# A nanobody against a bacterial NIPSNAP domain-containing protein

A tryptophan on one helix is the most distinctive residue of this site on the target, a bacterial NIPSNAP domain-containing protein. Its helix runs into a polar loop, followed by a strand that carries a lysine and an arginine.

Target sequence: MYISRLTFHTLPGRTHEVEEKLITLLHWVEKAGGGRARVMRTHFGSLGAPDLIFEQEVEDPGTLETQIKKVTENRDFQQWAKEVSALLEQSSKRELYQITSPQSRVISLGEAA

Starting nanobody: EVQLVESGGGVVQPGGSLRLSCAASGFTISRFNMAWYRQAAGIERELIASILSDGSTSYVDSVKGRFTISRDNSENTMYLQMNSLRAEDTGLYYCARLFDFYLLAVYWGQGTLVTVSS

Predicted starting complex, target first:
Amino acid sequence: MYISRLTFHTLPGRTHEVEEKLITLLHWVEKAGGGRARVMRTHFGSLGAPDLIFEQEVEDPGTLETQIKKVTENRDFQQWAKEVSALLEQSSKRELYQITSPQSRVISLGEAA
Amino acid sequence: EVQLVESGGGVVQPGGSLRLSCAASGFTISRFNMAWYRQAAGIERELIASILSDGSTSYVDSVKGRFTISRDNSENTMYLQMNSLRAEDTGLYYCARLFDFYLLAVYWGQGTLVTVSS
């Protein structure tokens, strides 16, 4: 199980506008067969924390790639991406996290035997 | 207003070198993922090199070892150093500002022409 995370640093005073546009992305991800997705606004953060986060759960990297392809093939996606980009202070980032078991880290020596 | 202006294209013999420049205005180049694309006649634009905001670079196989993407943050300018040029490198070269790491170009320059011929 994986978490795909998009992070956004918005221009001053423009966070609400980007958040509204991320609702469209939620819809496109759902139509592409995406897992549970959410938009989060940073409430407290360290210096450099993003203003908004778009997350979705995916079973594996291949499923995410298929979903991204479906979303980006939407005719409205290019214009949406351009509009969102105009409201950002820096490029958005996508990271894919694999959920790990805490026990896997502790017993790695036993497995090597 | 986001603007990207390419320069440095020209005519060069095979084996020659050129340096392309992309002057950015309306944004801080080091905060965004940037790329170079090229377009040969009758073909779609192809991504050839990228530089991410963290400074990491990537190249397609056909230009690895010959082309170097870089930026000068104090001049707000991205560069493409092209060495060992071949006839197949002929085309219109565009700089682009990307949206995310899946290399979606959302802003383009006007392009600069590179011709490699005898």
């Amino acid at each position: 199980m994986y978490i795909s995370r998009l992070t956004f640093h918005t221009l001053p005073g423009r966070t609400h506008e980007v958040e509204e546009k991320l609702i469209t992305l939620l819809h496109w991800v759902e139509k592409a067969g995406g897992g549970r997705a959410r938009v989060m606004r940073t409430h407290f953060g360290s210096l450099g924390a993003p203003d908004l986060i778009f997350e979705q759960e995916v079973e594996d990297p291949g499923t995410l790639e298929t979903q991204i392809k479906k979303v980006t093939e939407n005719r409205d996606f290019q214009q949406w991406a351009k509009e969102v980009s105009a409201l950002l202070e820096q490029s958005s980032k996508r990271e894919l996290y694999q959920i790990t078991s805490p026990q896997s880290r502790v017993i790695s020596l036993g497995e090597a035997a | 207003e986001v603007q990207l202006v390419e320069s440095g294209g020209g005519v060069v013999q095979p084996g020659g070198s050129l340096r392309l420049s992309c002057a950015a205005s309306g944004f801080t180049i080091s905060r965004f993922n940037m790329a170079w694309y090229r377009q040969a006649a009758g073909i779609e634009r192809e991504l050839i090199a990228s530089i991410l905001s963290d400074g990491s670079t990537s190249y397609v196989d056909s230009v690895k070892g010959r082309f170097t993407i870089s930026r000068d943050n104090s001049e707000n300018t991205m560069y493409l150093q092209m060495n060992s040029l071949r006839a197949e490198d002929t085309g219109l070269y565009y700089c682009a500002r990307l949206f995310d790491f899946y290399l979606l170009a959302v802003y383009w320059g006007q392009g600069t022409l590179v011709t490699v011929s005898s």

Structures and outcomes alike are computed rather than measured, with each shift in binding reflecting how a structure prediction model scores the variant's interface. Numbering runs sequentially along each chain and follows no antibody scheme.

At the start, the binder's CDR1 lies against target loop residues Glu89 to Ser91. Its CDR3 covers the target helix from Phe77 to Ser85 and also reaches the loop, Arg94 and Ile68. Each variant is made from the best design so far and compared with it.

## CDR1 and the polar loop

Phe32Ser changes a CDR1 residue whose ring rests against target Glu89, Gln90 and Ser91. The variant scores far below the starting design. The model cannot place the binder with confidence, so we can only infer that serine is too small to replace the ring's packing.

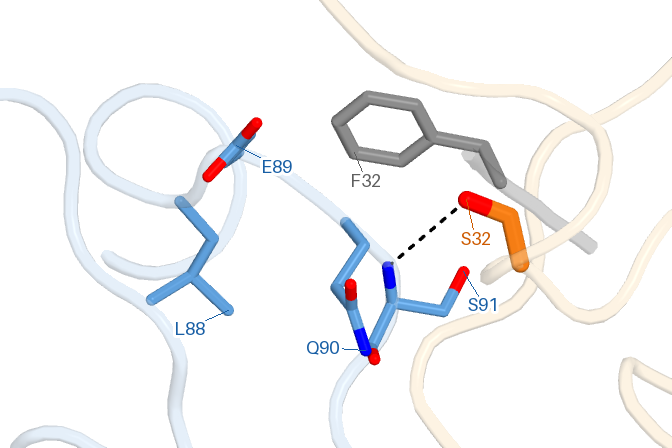
Phe32Ser beside target Leu88 to Ser91, with the old side chain in gray, the new one in orange and the target's residues in blue. In every panel, a dashed line is a polar contact in that particular model; only those that persist from model to model count as bonds in the text.

Phe32His puts a different ring against the same three loop residues, and is predicted to be deleterious. Histidine keeps the contact with target Gln90 and hydrogen bonds to Ser91, but no longer packs against Glu89. Elsewhere, binder Asp100 bonds to the backbone of target Arg94, and binder Phe101 reaches target Phe77. These gains apparently do not make up for the broader phenyl face.

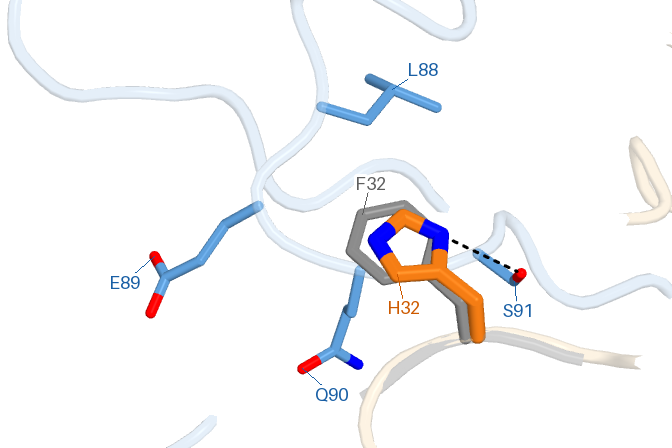
Phe32His with target Leu88, Glu89, Gln90 and Ser91.

## CDR3 where helix meets loop

Phe99Leu + Ala105Ser changes CDR3 in two places. Phe99 nestles among target Trp80, Ala81, Val84 and Ser85, and its backbone bonds to Ser92, while the backbone of Ala105 bonds to target Gln78. The modelled interaction gets much weaker. Both new residues keep backbone bonds to their partners, but leucine loses Trp80 and Val84. Lost hydrophobic packing is a plausible cause, although the serine may contribute.

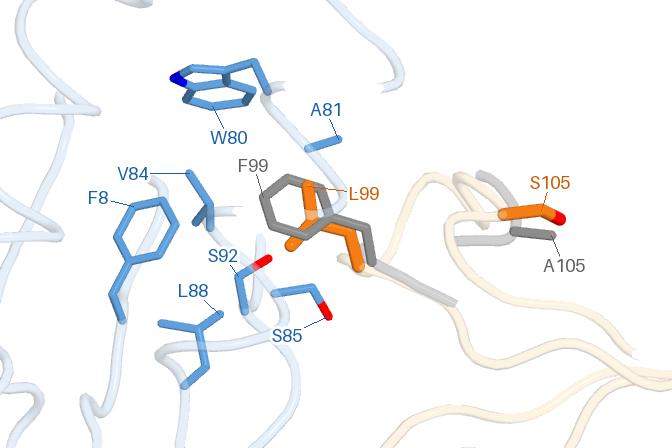
Phe99Leu + Ala105Ser, with target residues including Trp80, Ala81, Val84 and Ser85.

Phe99Asn alone swaps the ring beside target Trp80 for a small amide. By the score, it is inferior to the starting design. Asparagine only grazes target Ala81 and Ser92, and binder Leu98 loses its backbone bond to target Ser91. Binder Phe101 gains contacts with target Trp80 and Arg94, and binder Tyr102 with target Val71, which may partly offset the missing ring.

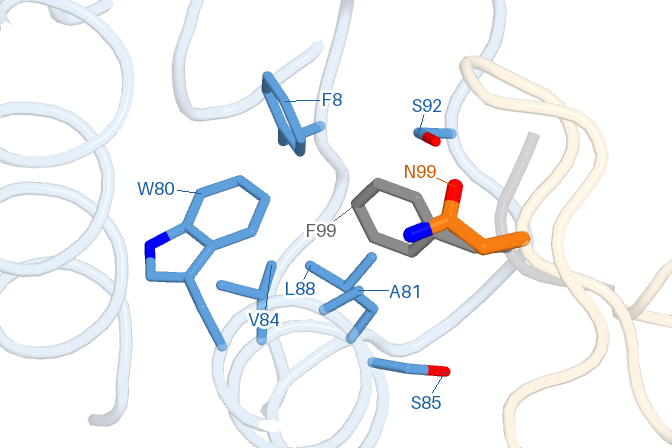
Phe99Asn, with target residues including Phe8, Trp80, Ala81 and Ser92.

Leu98Gly + Ala105Ser alters two residues that bond through their backbones, to target Ser91 and Gln78 respectively. The pair scores below the starting design. Ser105 retains its bond, whereas Gly98 merely brushes target Ser85 and Ser91. Glycine may loosen CDR3, but this variant cannot separate the two changes.

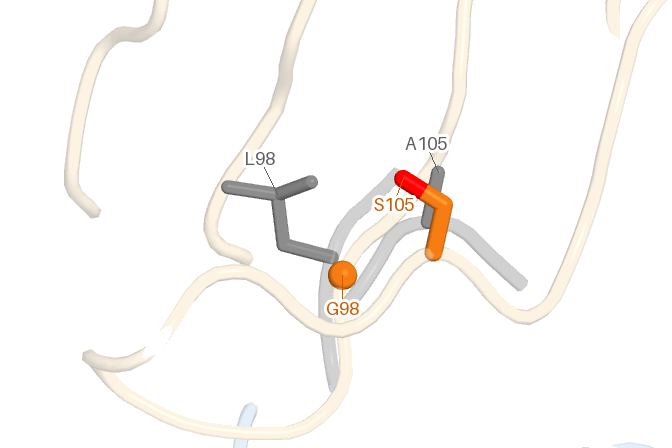
Leu98Gly + Ala105Ser, with no target residue near enough to be drawn.

## The basic strand

In Asn33Asp + Phe101Asp, the CDR1 asparagine touches target Ser91 and makes a backbone bond to it, and the CDR3 phenylalanine leans on target Arg94. The combination is predicted to be beneficial, and both changes are carried forward.

Asp33 keeps the Ser91 contacts and adds a salt bridge to target Lys93. Asp101 lies against that lysine and bonds to the backbone of Arg94, while binder Phe99 gives up a backbone bond to target Ser92. Negative charge probably suits this basic stretch, though neither aspartate can be credited alone.

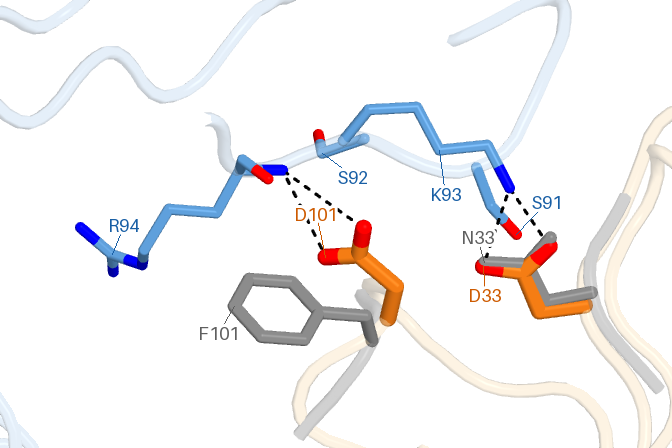
Asn33Asp + Phe101Asp with target Ser91, Ser92, Lys93 and Arg94.

## The helix face

Phe99Tyr adds a hydroxyl to a ring that now contacts target Phe8, Trp80, Ala81 and Val84, at a residue paired backbone to backbone with Ser92. The modelled interaction gets weaker. Tyrosine keeps all of these contacts and also packs against Ser92, so the contacts do not explain the result. Perhaps the hydroxyl is costly to bury among nonpolar neighbours.

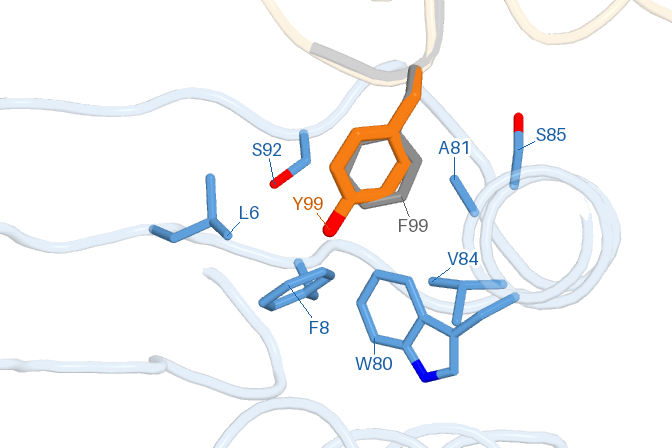
Phe99Tyr, with target residues including Leu6, Phe8, Trp80 and Val84.

Leu104Thr changes a CDR3 side chain that sits against target Phe77. This variant scores above the best design so far, and Thr104 is kept along with the two aspartates. Threonine touches the same Phe77, leaving no obvious explanation in the contacts. A smaller, more polar residue might preserve the useful packing while exposing less nonpolar surface.

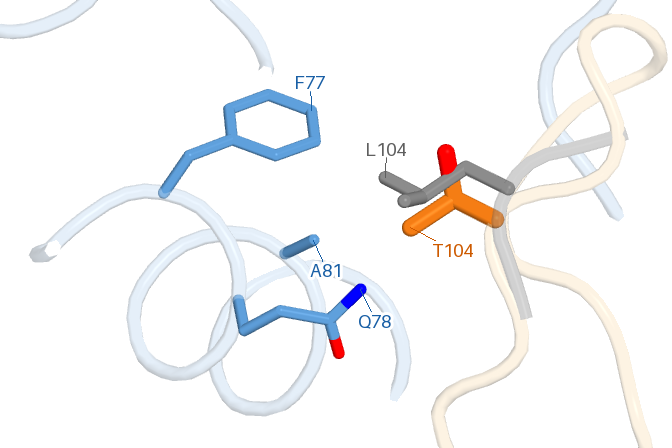
Leu104Thr with target Phe77, Gln78 and Ala81.

Arg97Tyr + Phe99Tyr replaces the CDR3 arginine that hydrogen bonds to both the side chain and backbone of target Ser85, together with the ring beside Trp80. The pair is predicted to be strongly deleterious. Tyr97 touches Ser85 without those bonds. Tyr99 retains target Phe8, Trp80 and Ser92 but loses Ala81, Val84 and Ser85, and binder Val106 leaves target Lys82. Together, the tyrosines seem to disturb how CDR3 sits on the helix.

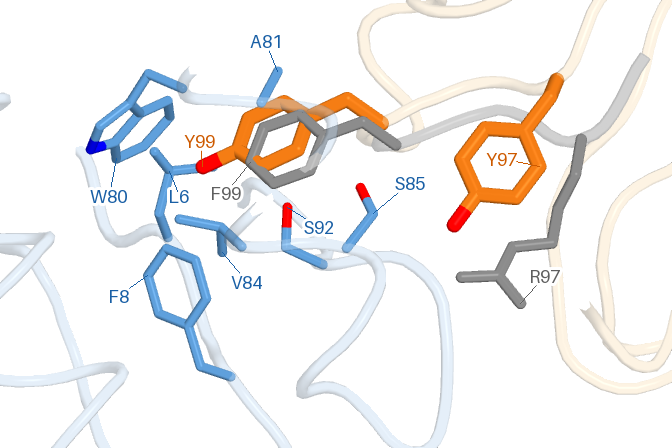
Arg97Tyr + Phe99Tyr, with target residues including Phe8, Trp80 and Ser85.

Phe99Gln + Tyr107Trp changes that same ring and the CDR3 tyrosine resting on target Lys82. The result is far inferior by the score. Trp107 spreads across Lys82, Ser85 and Ala86, and Gln99 adds hydrogen bonding to target Ser92 but loses Phe8, Trp80 and Val84. The additions probably cannot repay the lost hydrophobic packing, although the tryptophan's own effect is unknown.

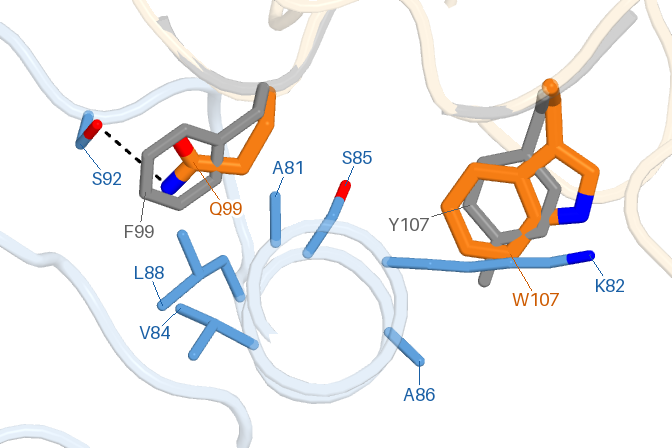
Phe99Gln + Tyr107Trp, with target residues including Lys82, Ser85, Ala86 and Ser92.

## The centre and rim of the interface

Phe32His is now made in the design carrying Asp33, Asp101 and Thr104, where Phe32 still covers target Glu89 to Ser91. It scores below that design. Histidine touches Gln90 and hydrogen bonds to the backbones of Glu89 and Ser91, as well as the Ser91 side chain. Polar as it is, this loop appears to favor a flat nonpolar partner here.

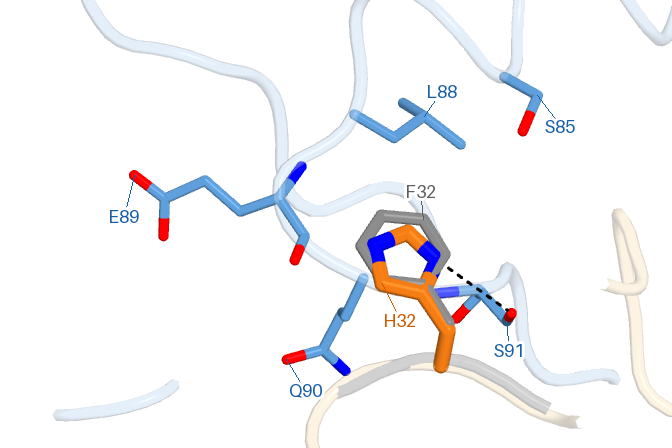
Phe32His with target Ser85 and Leu88 to Ser91.

Tyr102Leu + Val106Thr acts on CDR3. Tyr102 hydrogen bonds to target Glu65 and lies against Glu65, Ile68 and Arg94, while Val106 contacts target Ala81 and Lys82. The modelled interaction weakens. Leu102 keeps only Ile68. Thr106 retains the valine's contacts and adds a bond to target Ser85, and binder Phe99 gains target Leu88. Losing the tyrosine's reach and hydroxyl is a likely cost, but neither change is tested alone.

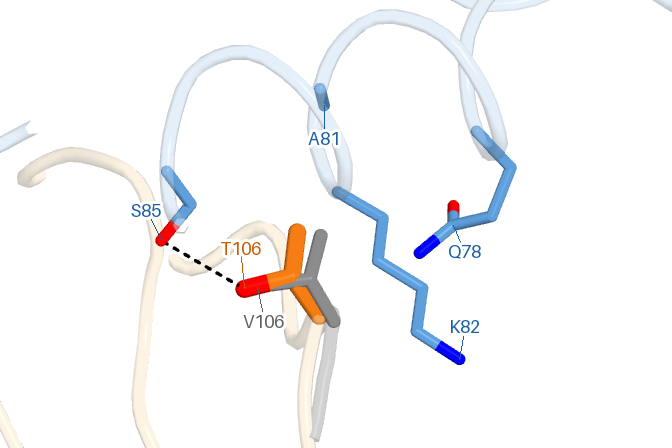
Val106Thr with target Gln78, Ala81, Lys82 and Ser85.

Phe99Leu + Asp101Ile replaces the ring against target Phe8 and Trp80, and the aspartate that contacts target Lys93 and the Arg94 backbone. It scores far below the best design so far. Leu99 touches only target Ala81 and Ser85, without the Ser92 backbone bond, and Ile101 hardly reaches Arg94. The losses at helix and strand may well add up.

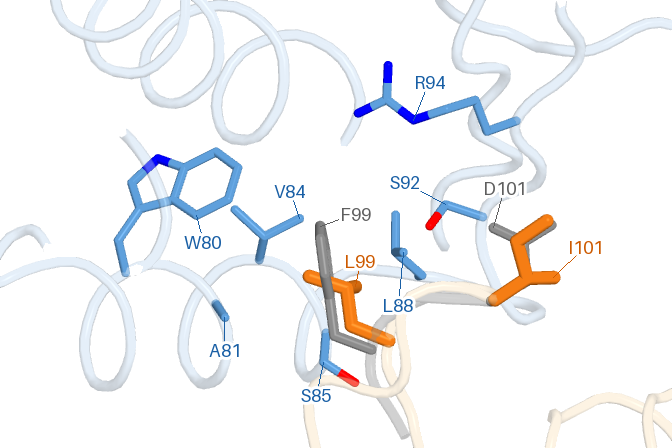
Phe99Leu + Asp101Ile, with target residues including Trp80, Ala81, Ser85 and Arg94.

Ala105Ser now comes alone, at a CDR3 position that by this stage only skims target Gln78. It is predicted to be deleterious. Serine makes the same marginal contact, so the contacts offer no reason. The result does warn against blaming the earlier pairs containing Ser105 entirely on their other change.

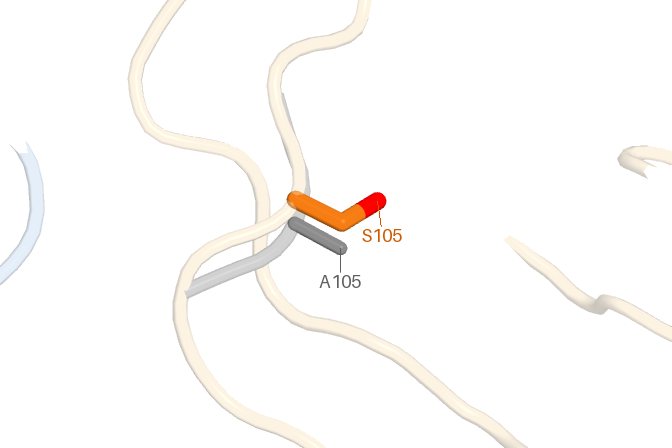
Ala105Ser, with no target residue close enough to appear.

Arg31Thr changes a CDR1 residue that lies against target Gln90, hydrogen bonds to it, and pairs backbone to backbone with Ser91. The change is predicted to be neutral and is not carried forward. Threonine keeps the packing and the backbone pairing, and trades the Gln90 bond for one to the backbone of target Glu89. The retained contacts may matter more here than length or charge.

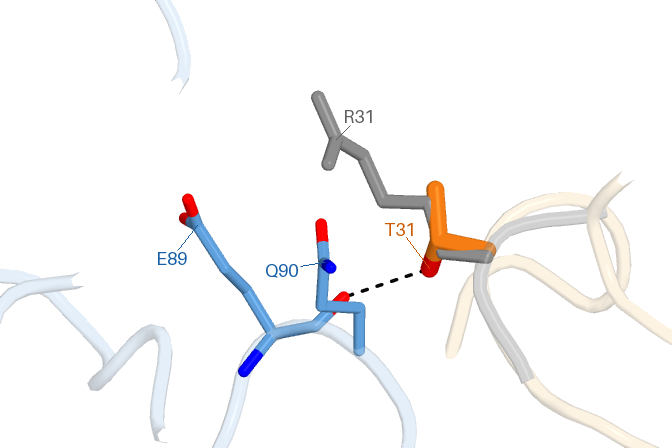
Arg31Thr with target Glu89 and Gln90.

Phe99Asn returns in the current design, where the ring touches target Phe8, Trp80, Ala81, Val84 and Ser85. The modelled interaction becomes much weaker. Asparagine again scarcely meets Ala81 and Ser92. Binder Leu98 loses its bond to target Ser91, and binder Asp101 comes away from target Lys93. The drop is larger than in the starting design, possibly because Phe101 is no longer there to cover Trp80.

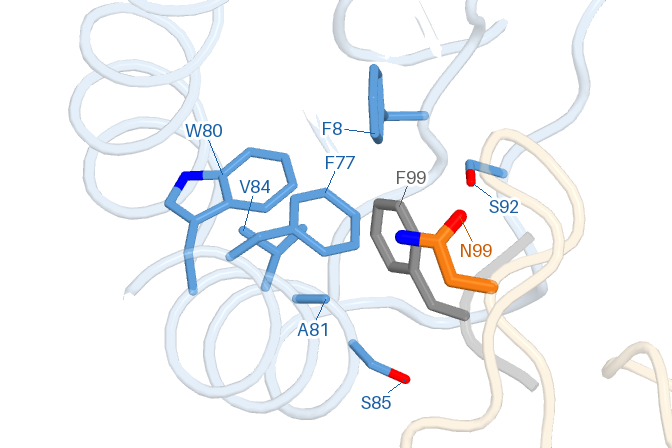
Phe99Asn, with target residues including Phe8, Phe77, Trp80 and Val84.

Phe32His + Asp33His changes neighbours in CDR1, the ring on target Glu89 to Ser91 and the aspartate paired with target Lys93. By the score, this variant is far inferior. His32 bonds to Ser91 but loses Glu89. His33 keeps Ser91 and bonds to the backbone of target Ser92, yet touches Lys93 without a salt bridge. Binder Ser53, in CDR2, also loses its bond to that lysine. Disrupting these Lys93 contacts probably adds to the cost seen with Phe32His alone.

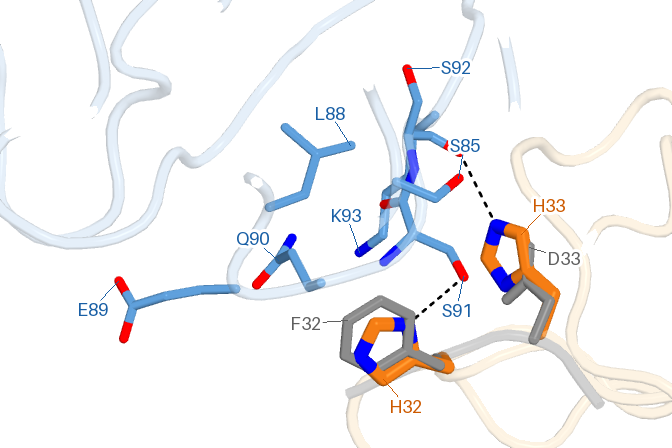
Phe32His + Asp33His, with target residues including Glu89, Ser91, Ser92 and Lys93.

## The interface as a whole

The best design overall is Asn33Asp + Phe101Asp + Leu104Thr. It scores above the starting nanobody, and its interface is predicted with confidence.

Final sequence: EVQLVESGGGVVQPGGSLRLSCAASGFTISRFDMAWYRQAAGIERELIASILSDGSTSYVDSVKGRFTISRDNSENTMYLQMNSLRAEDTGLYYCARLFDDYLTAVYWGQGTLVTVSS

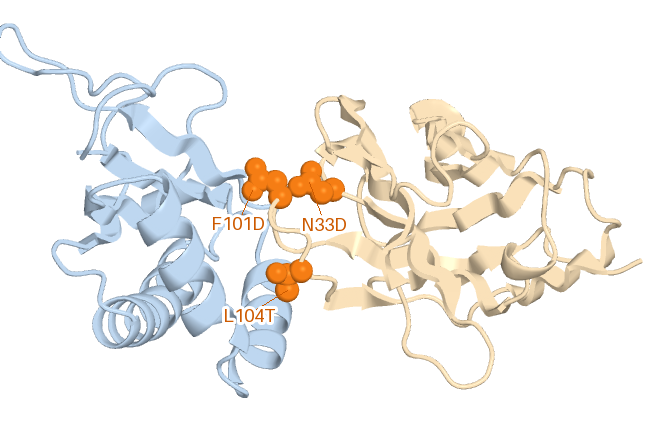
The final complex, with the target in pale blue, the binder in pale orange and the side chains that differ from the start as orange spheres.

The predictions favor phenylalanine at binder position 99, against target Phe8, Trp80, Ala81 and Val84, and another at position 32, against the polar loop. Every variant replacing either scores lower, even when it gains hydrogen bonds. Near target Lys93 and Arg94, the predictions favor aspartates at binder positions 33 and 101, taken as a pair. Beside target Phe77, they prefer threonine to leucine at binder position 104.

Binder Arg97, bonded to target Ser85, and binder Tyr102, bonded to target Glu65, look worth keeping, as does Leu98, although that evidence comes from paired changes. Binder position 31 accepts arginine or threonine, both preserving the backbone pairing with target Ser91. The predictions argue against smaller or more polar replacements for the two phenylalanines, against serine at position 105 and, more tentatively, against removing the acidic side chains that face the basic strand.